# Side-chain requirements of a nanobody against a Kickxellaceae SCP domain-containing protein

A loop glutamate, set between a glycine and a helix bearing hydrophobic side chains, was the most distinctive residue of the site examined here. The target was an SCP domain-containing protein from Kickxellaceae, possibly one domain of it, and the binder was a nanobody of 126 residues. However plausible, the structures and binding effects described were all computed, not measured.

Target sequence: MNIRFIFAALVSASSAVAGFEADTRAAYPAPIPASQAPRYIPNFPWLGPGQADQEVIYYPQNPATVNSYNMATMLCLVNRLRMSHGLQPVVYHSSLLSLAMRHALFQSRYKVITHADSSGEIGDRLTALGIDWAVLFLENVGGGANSEDAIMDAWTRSPGHLANILNPNIRFMGVQVANGFWVQDFAVPRDSRYAPTPSTVDACPTANNLYIYA

Starting nanobody: QVQLQESGGGLVAAGGSLRLSCAASGNGLLYMIFGWYRQAPGKERELVASILSGGITNYADSVKGRFTISRDNAKNTVYLAMASLKPEDTAVYYCAARRPSGAWFDGFGNTKYDYWGQGTQVTVSS

Structure prediction before any mutation:
């Protein structure tokens, strides 16, 4: 499909994160209901076609144009947002990066936006990868954004996605993109000592100082 | 297992108010989505309101401004405050809970993805 869309600048009048500059957010289209996204596959029909458990992020861009992102920029965007709400910064975890890569590739391969894959739901995916150290796992998905700023703008303008980013207990993150299909995974460790002491975390490292925990 | 028990239904005059309660028990309740659905005679079950684990709420257009969903996580109870009731609000109201598609919590164990209460009748007289 050859998709060429005029970016409609849309100013969000309010959000749960009232500190964001509304005019920078006007550069990107607003999130759309899941039922209107051409590639959304709902997991649970009792909510109805337009009533997903979170909004679906879909920008009208060719997903095949984005296969990488700046990890330091993404981490800093997330941590600046969290710290502006009095929350502790997160760090990357290699297991979550692997999980996010697997799912971004799945979404890209099948051209779908979903939390499910061939392993089943998120919990089945964790089991399949042997991830046993997390007590809570949260995921944001989306498609079509061409930059860290674009996908973060879309997620922060969506209340359900924003709630995941601002969960007070998450300590770890993994983010990946494949052909414009984005995945952002968060986890709370079962043992809090598995995560670094928050005061020791560089919330916005340079690429040279970026540390990935394991 | 998750169990849901509705209460608070009954007969009320048009323009009146009712408050429905849904007492929940089981594992993983903090991380579940709760919703109120209704089914009028001869009609399909429809979503009325939902509330996510983080407190974000959604409403059907037909009830916006009149109904309020809330949850008390300490009591594991979900409420539907209904005001300015109309005869067309007459229905059996069901509490529902489900695991979010975009989240996983260790305490879910082998729970099912959705649960339904048995329903409570709300009748609004004209």
């Amino acid at each position: 499909m050859n998709i060429r869309f005029i970016f409609a600048a849309l100013v969000s009048a309010s959000s749960a994160v009232a500190g964001f500059e509304a005019d920078t957010r006007a550069a990107y289209p607003a999130p759309i209901p899941a039922s209107q996204a051409p590639r959304y596959i709902p997991n649970f029909p009792w909510l109805g076609p337009g009533q997903a458990d979170q909004e679906v992020i879909y920008y009208p861009q060719n997903p095949a144009t984005v296969n990488s992102y700046n990890m330091a920029t993404m981490l800093c965007l997330v941590n600046r947002l969290r710290m502006s709400h009095g929350l502790q910064p997160v760090v990357y975890h290699s297991s979550l990066l692997s999980l996010a890569m697997r799912h971004a590739l799945f979404q890209s391969r099948y051209k779908v936006i979903t939390h499910a894959d061939s392993s089943g739901e998120i919990g089945d995916r964790l089991t399949a990868l042997g991830i046993d150290w997390a007590v809570l796992f949260l995921e944001n998905v989306g498609g079509g954004a061409n930059s860290e700023d674009a996908i973060m703008d879309a997620w922060t303008r969506s209340p359900g996605h924003l709630a995941n980013i601002l969960n007070p207990n998450i300590r770890f993150m993994g983010v990946q993109v494949a052909n414009g299909f984005w995945v952002q995974d968060f986890a709370v460790p079962r043992d809090s000592r598995y995560a670094p002491t928050p005061s020791t975390v560089d919330a916005c490292p340079t690429a040279n100082n970026l540390y990935i925990y394991a | 297992q998750v169990q849901l028990q509705e209460s608070g239904g009954g007969l009320v005059a048009a323009g009146g108010s009712l408050r429905l309660s849904c007492a929940a028990s089981g594992n993983g309740l903090l991380y579940m989505i709760f919703g109120w659905y209704r089914q009028a005679p001869g009609k399909e079950r429809e979503l009325v309101a939902s509330i996510l684990s983080g407190g974000i709420t959604n409403y059907a257009d037909s009830v916006k401004g009149r109904f309020t969903i809330s949850r008390d996580n300490a009591k594991n109870t979900v409420y539907l405050a209904m005001a300015s009731l109309k005869p067309e609000d007459t229905a059996v109201y069901y509490c529902a809970a489900r695991r979010p598609s975009g989240a996983w919590f260790d305490g879910f164990g082998n729970t099912k993805y959705d649960y339904w209460g048995q329903g409570t009748q709300v009748t609004v007289s004209s």

Residues were numbered sequentially along each chain, not by an antibody scheme. In the starting model, the binder's CDR3 formed backbone hydrogen bonds with target Val135, Phe137 and Glu139, while binder Trp104 lay against target Ile122, Gly123, Leu126, Val135 and Phe137. Each round made two substitutions in the parent sequence, meaning the best binder so far, and was judged against it.

1. Gly55→Tyr + Asp106→Ala altered a CDR2 glycine without steady contacts and a CDR3 aspartate that bonded to the backbone of target Val135 and formed a salt bridge with target Arg190. Predicted affinity decreased, and the parent sequence was kept. The variant could not be placed reliably, so no contacts explained the loss.

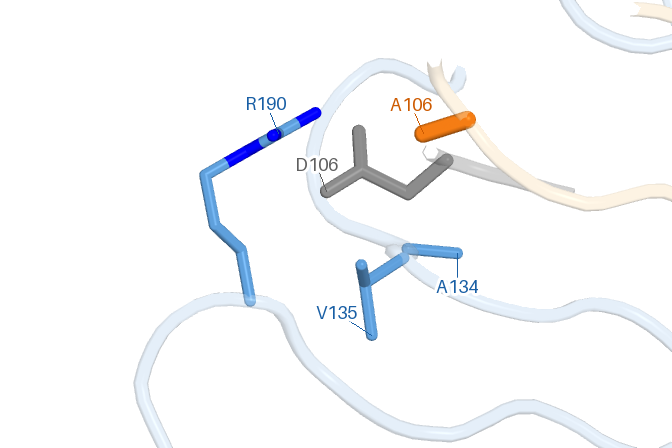
Asp106→Ala is shown with the old side chain in gray, the new in orange, and target Ala134, Val135 and Arg190 in blue. Throughout, dashed lines are the polar contacts of just the one model drawn; a bond that most other predictions lack is treated as absent in the text.

2. Phe105→Ser + Asp106→Ala repeated the alanine substitution and removed a CDR3 ring resting on target Leu136. The variant was predicted to bind more tightly and became the parent sequence. In a different pose, Ser105 only grazed target Val135 and Leu136, while Ala106 kept the backbone bond to Val135. The salt bridge was apparently dispensable, and smaller side chains may have let the loop settle differently.

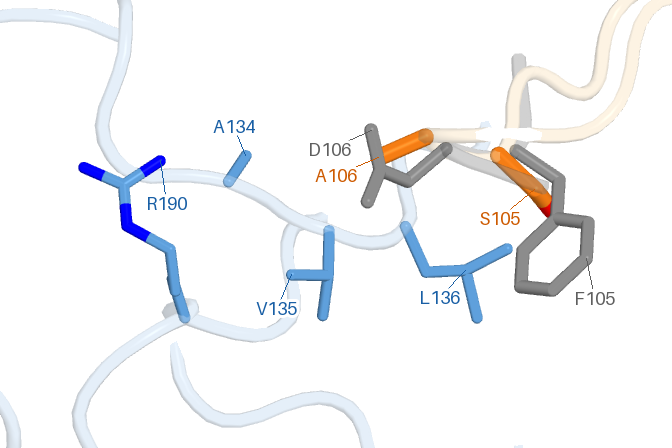
Phe105→Ser + Asp106→Ala appear beside target Val135, Leu136 and Arg190.

3. Tyr31→Ala + Arg98→Gly removed a CDR1 ring lying on target Val112 and a CDR3 salt bridge to target Glu121. Predicted affinity was far lower, and the pair was discarded. No dependable pose emerged; lost packing, lost charge pairing or a more flexible CDR3 could each have contributed.

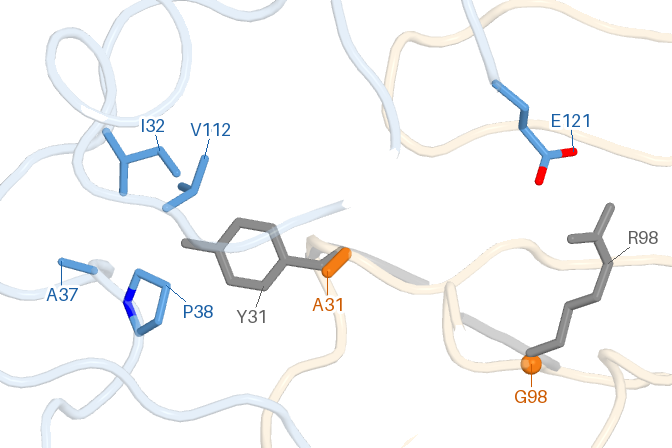
Tyr31→Ala + Arg98→Gly are laid onto the earlier pose, near target Val112 and Glu121.

4. Pro100→Val + Tyr115→Lys replaced a CDR3 proline seated against target His115 and Ala116, and a tyrosine with no regular target partner. The modelled interaction became much weaker, leaving the parent sequence unchanged. The binder's placement was uncertain, perhaps because proline's constrained backbone had helped shape the loop.

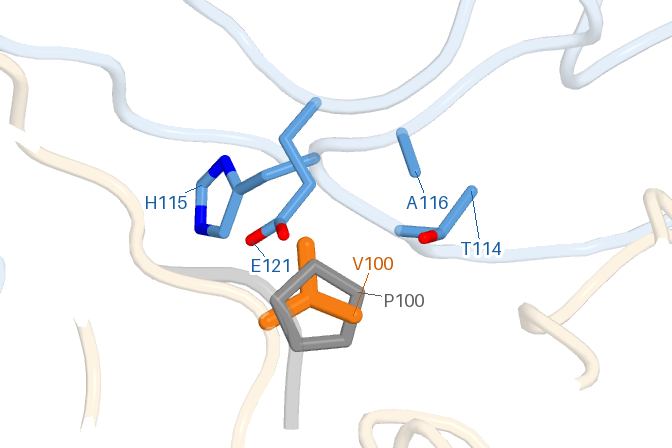
Pro100→Val is drawn with target Thr114, His115, Ala116 and Glu121.

5. Tyr31→Leu + Ile56→Arg changed the CDR1 contact with target Val112 and a CDR2 contact with target Ala26. Predicted affinity increased, and both substitutions were carried forward. In a shifted pose, Leu31 met target Tyr28, Ile57 and Val112, and Arg56 formed a salt bridge with target Asp124. A better hydrophobic fit, the added charge pair or both may have been responsible.

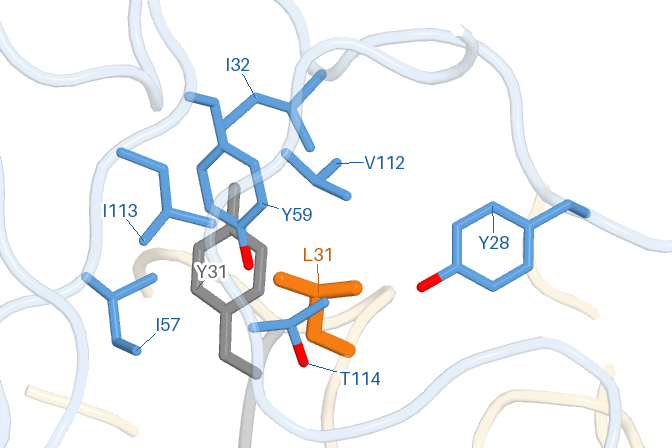
Tyr31→Leu is shown among target Tyr28, Ile57 and Val112.

6. Leu30→Phe + Arg56→Asn exchanged a CDR1 leucine touching target Pro29 and Ile32, and the arginine paired with target Asp124. Predicted affinity was essentially unchanged, so the parent sequence stood. The pose moved: Phe30 brushed target Val112, binder Leu31 left target Tyr28, and Asn56 hydrogen-bonded to the backbone of target Ser119. That bond may have offset the lost salt bridge.

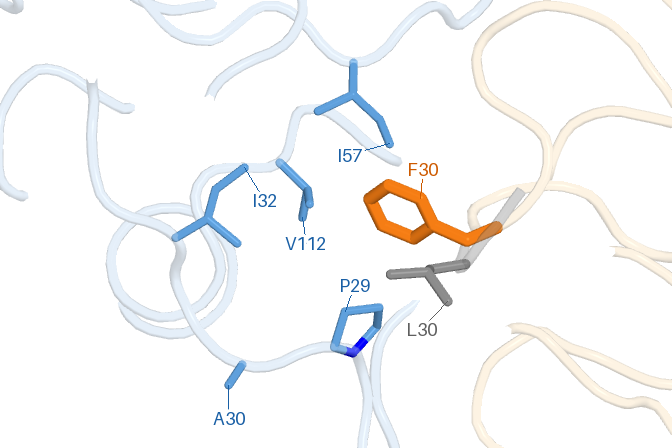
Leu30→Phe appears with target Pro29, Ile32 and Val112.

7. Trp104→Leu + Ser105→Phe replaced the tryptophan lying against target Ile122, Gly123, Leu126 and Phe137, and its lightly engaged serine neighbour. The variant was predicted to bind far more weakly and was dropped. No convincing pose resulted. Leucine probably covered the hydrophobic patch less fully than an indole ring, although the restored phenylalanine may also have interfered.

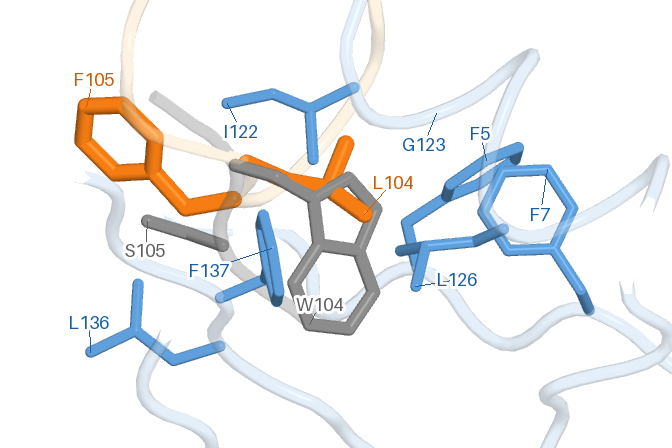
Trp104→Leu + Ser105→Phe are shown with target Ile122, Leu126, Leu136 and Phe137.

8. Leu31→Ile + Leu52→Glu altered the leucine contacting target Tyr28, Ile57 and Val112, and a CDR2 leucine resting on target Gly120. Predicted affinity decreased sharply, and neither was retained. Without a reliable pose the cause remained open, but isoleucine's branching near the backbone, or a long acidic side chain reaching toward target Glu121, could have been unfavourable.

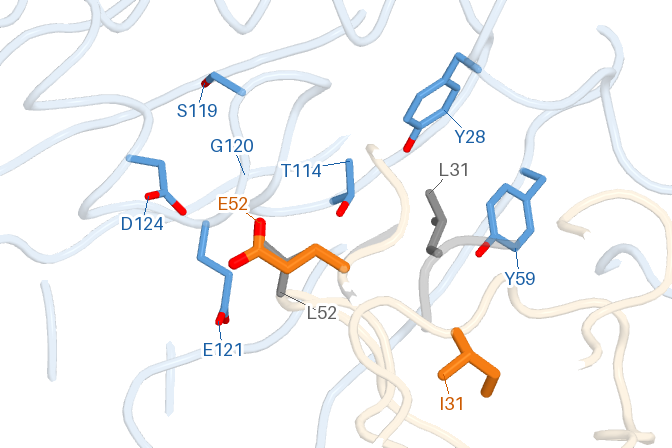
Leu31→Ile + Leu52→Glu are superimposed on the earlier pose, near target Tyr28, Gly120 and Glu121.

9. Gly55→Tyr + Phe108→Arg changed CDR2 and CDR3 residues that both lacked steady target contacts. The modelled interaction grew stronger, giving a new parent sequence. Tyr55 reached target Ala27 and binder Arg99 gained contact with target Pro49, while Arg108 remained unengaged. The added packing plausibly helped, though tyrosine had accompanied a loss in round 1, suggesting that context mattered.

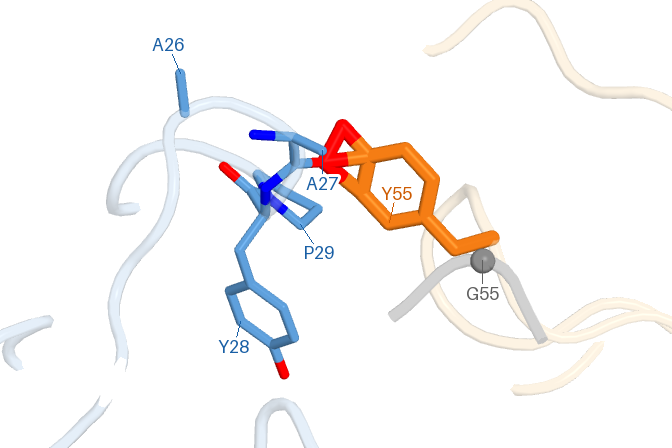
Gly55→Tyr is drawn beside target Ala26, Ala27, Tyr28 and Pro29.

10. Gly28→Ala + Leu52→Asp replaced a CDR1 glycine skimming target Gln36 and the leucine on target Gly120. Predicted affinity stayed about level, and the parent sequence was kept. Ala28 found no partner and Asp52 scarcely reached Gly120. Binder Leu31 and Tyr55 lost packing, while binder Arg56 moved its hydrogen bond from the backbone of target Ser119 to that of Asp117. Why these losses cost so little was unclear.

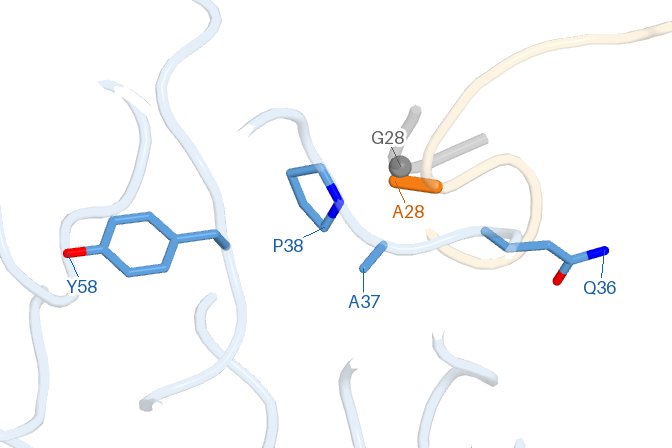
Gly28→Ala appears near target Gln36, Ala37, Pro38 and Tyr58.

11. Ile33→Arg + Ser105→Gly changed a CDR1 isoleucine lying against target Glu121 and the serine grazing target Val135 and Leu136. The pair was expected to reduce affinity and was not adopted. Arg33 formed a salt bridge with Glu121, but the pose shifted and packing on target Ala27, Ile32 and Pro49 disappeared. Those losses, or glycine's flexibility, may have outweighed the new charge pair.

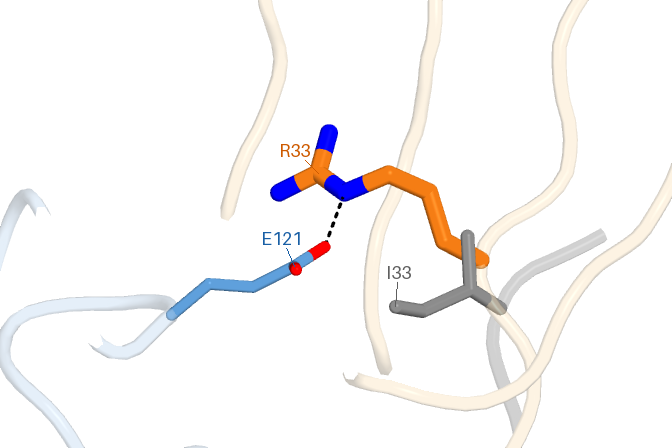
Ile33→Arg is shown with target Glu121.

12. Leu52→Gln + Arg98→Tyr replaced the leucine on target Gly120 and the arginine paired with target Glu121. Much lower predicted affinity left the parent sequence in place. Gln52 made only glancing contacts, and Tyr98 packed against and hydrogen-bonded to Glu121 in a shifted pose that lost packing on target Ala27, Val112 and His115. As in round 3, removing the positive charge was a plausible cause.

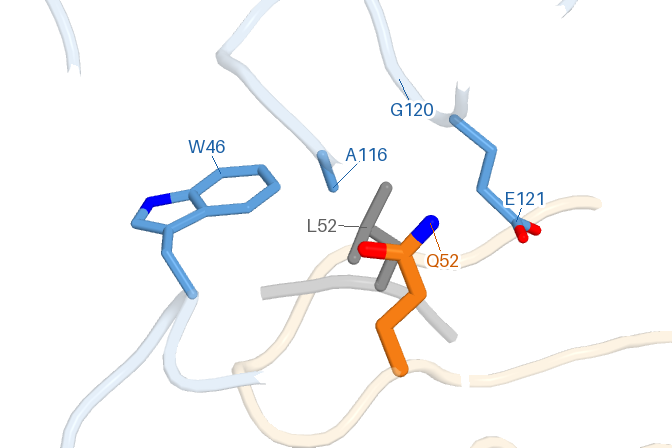
Leu52→Gln is drawn with target Ala116, Gly120 and Glu121.

13. Leu31→Tyr + Trp104→Tyr altered the leucine on target Val112 and the tryptophan spanning target Ile122, Gly123, Leu126 and Phe137. The variant was predicted to bind more weakly and was set aside. Both tyrosines preserved those contacts, and the backbone bond to Phe137 survived, yet the binder shifted off target Ala27, Ile32 and Pro49. Side-chain shape may therefore have influenced how the other loops sat.

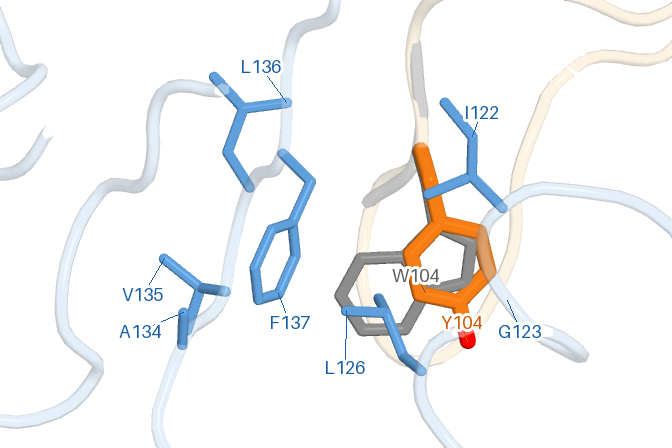
Trp104→Tyr appears among target Ile122, Gly123, Leu126 and Phe137.

14. Leu31→Tyr + Arg56→Ile reverted the leucine on target Val112 and the arginine bonded to target Ser119 and Asp124. The modelled interaction weakened greatly, and the reversions were rejected. The binder moved, placing Tyr31 on target Trp46, Leu47 and Val56, and Ile56 on target Phe106 and Tyr110. These contacts apparently could not replace those lost, in agreement with round 5.

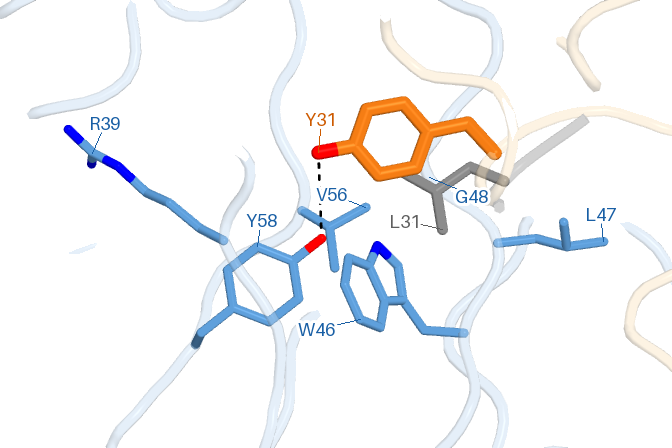
Leu31→Tyr is shown near target Trp46, Leu47 and Val56, with the old binder laid onto the new pose.

15. Leu52→Pro + Ser53→Asn changed adjacent CDR2 residues touching target Gly120 and Pro29, respectively. Predicted affinity was higher, and the variant became the parent sequence. Pro52 made no steady contact and Asn53 stayed on Pro29. Binder Tyr55 moved from target Ala27 onto Ala116, Gly120 and Glu121, while binder Arg56 released target Ser119. A reshaped CDR2 may have seated the tyrosine ring better.

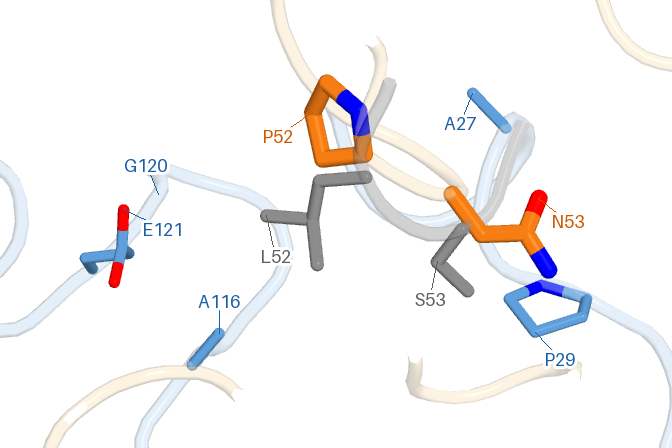
Leu52→Pro + Ser53→Asn are drawn with target Pro29, Ala116, Gly120 and Glu121.

16. Ser101→Tyr + Gly102→Ser enlarged two CDR3 residues whose backbones bonded to target Glu121 and Glu139, respectively. Predicted affinity decreased, so neither was kept. Both bonds persisted and Ser102 touched target His115, but the pose shifted and binder Arg99 left target Pro49. The added bulk may have displaced this closely fitted segment.

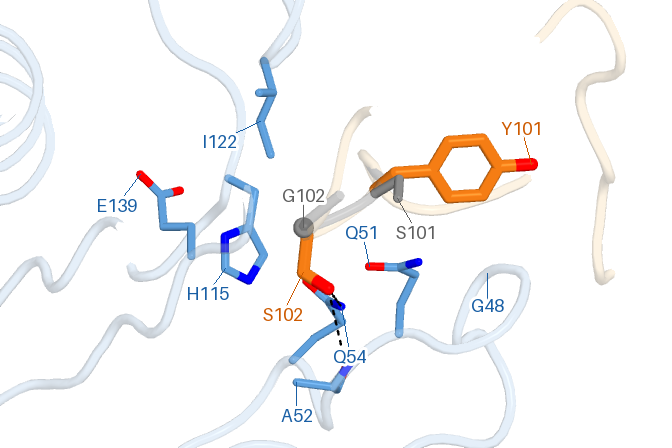
Ser101→Tyr + Gly102→Ser appear near target His115, Ile122 and Glu139.

17. Asn27→Leu + Tyr55→Thr replaced an unengaged CDR1 asparagine and the tyrosine covering target Ala116, Gly120 and Glu121. The pair was expected to reduce affinity greatly and was discarded. In the shifted pose, Leu27 had no steady partner, Thr55 merely brushed target Ser118 and Ser119, and binder Arg99 lost target Pro49. Threonine was probably too short to replace the ring.

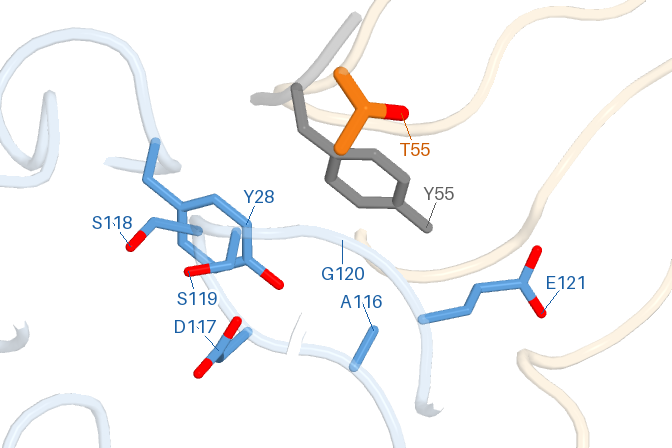
Tyr55→Thr is shown alongside the target loop from Ala116 to Glu121.

The best design came from round 15 and was predicted to bind far more tightly than the starting nanobody, with a confidently modelled interface. It carried Tyr31→Leu + Leu52→Pro + Ser53→Asn + Gly55→Tyr + Ile56→Arg + Phe105→Ser + Asp106→Ala + Phe108→Arg.

Final nanobody: QVQLQESGGGLVAAGGSLRLSCAASGNGLLLMIFGWYRQAPGKERELVASIPNGYRTNYADSVKGRFTISRDNAKNTVYLAMASLKPEDTAVYYCAARRPSGAWSAGRGNTKYDYWGQGTQVTVSS

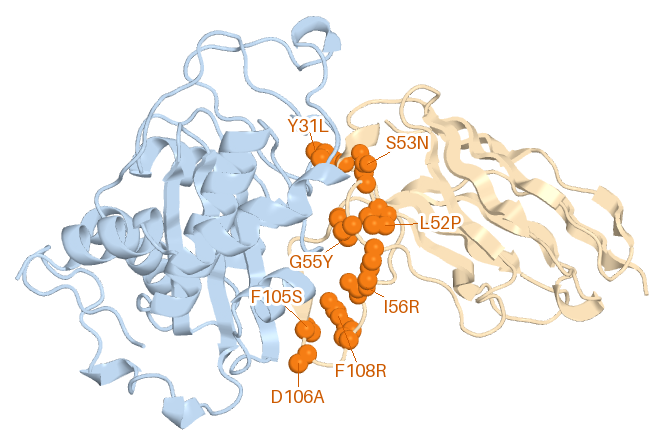
The whole final complex is shown with the target in pale blue, the binder in pale orange, and side chains differing from the start as orange spheres.

Because substitutions came in pairs, individual preferences remained inferences. The predictions favoured a CDR3 whose backbone at Gly102, Trp104 and Ala106 bonded to target Glu139, Phe137 and Val135, with the tryptophan covering the hydrophobic patch around target Ile122 and Leu126. Small residues suited binder positions 101, 102, 105 and 106, and proline suited position 100. Target Glu121 was best met by a positive charge from binder Arg98, with packing from binder Ile33 and the ring of Tyr55. Further out, the models favoured binder Leu31 against target Ile57 and Val112, and arginine or asparagine at binder position 56 for polar contact with target Asp124 or Ser119. They disfavoured variants that replaced binder Arg98, Pro100, Trp104 or Leu31, shortened Tyr55, enlarged positions 101 and 102, or gained a local contact at the expense of packing elsewhere.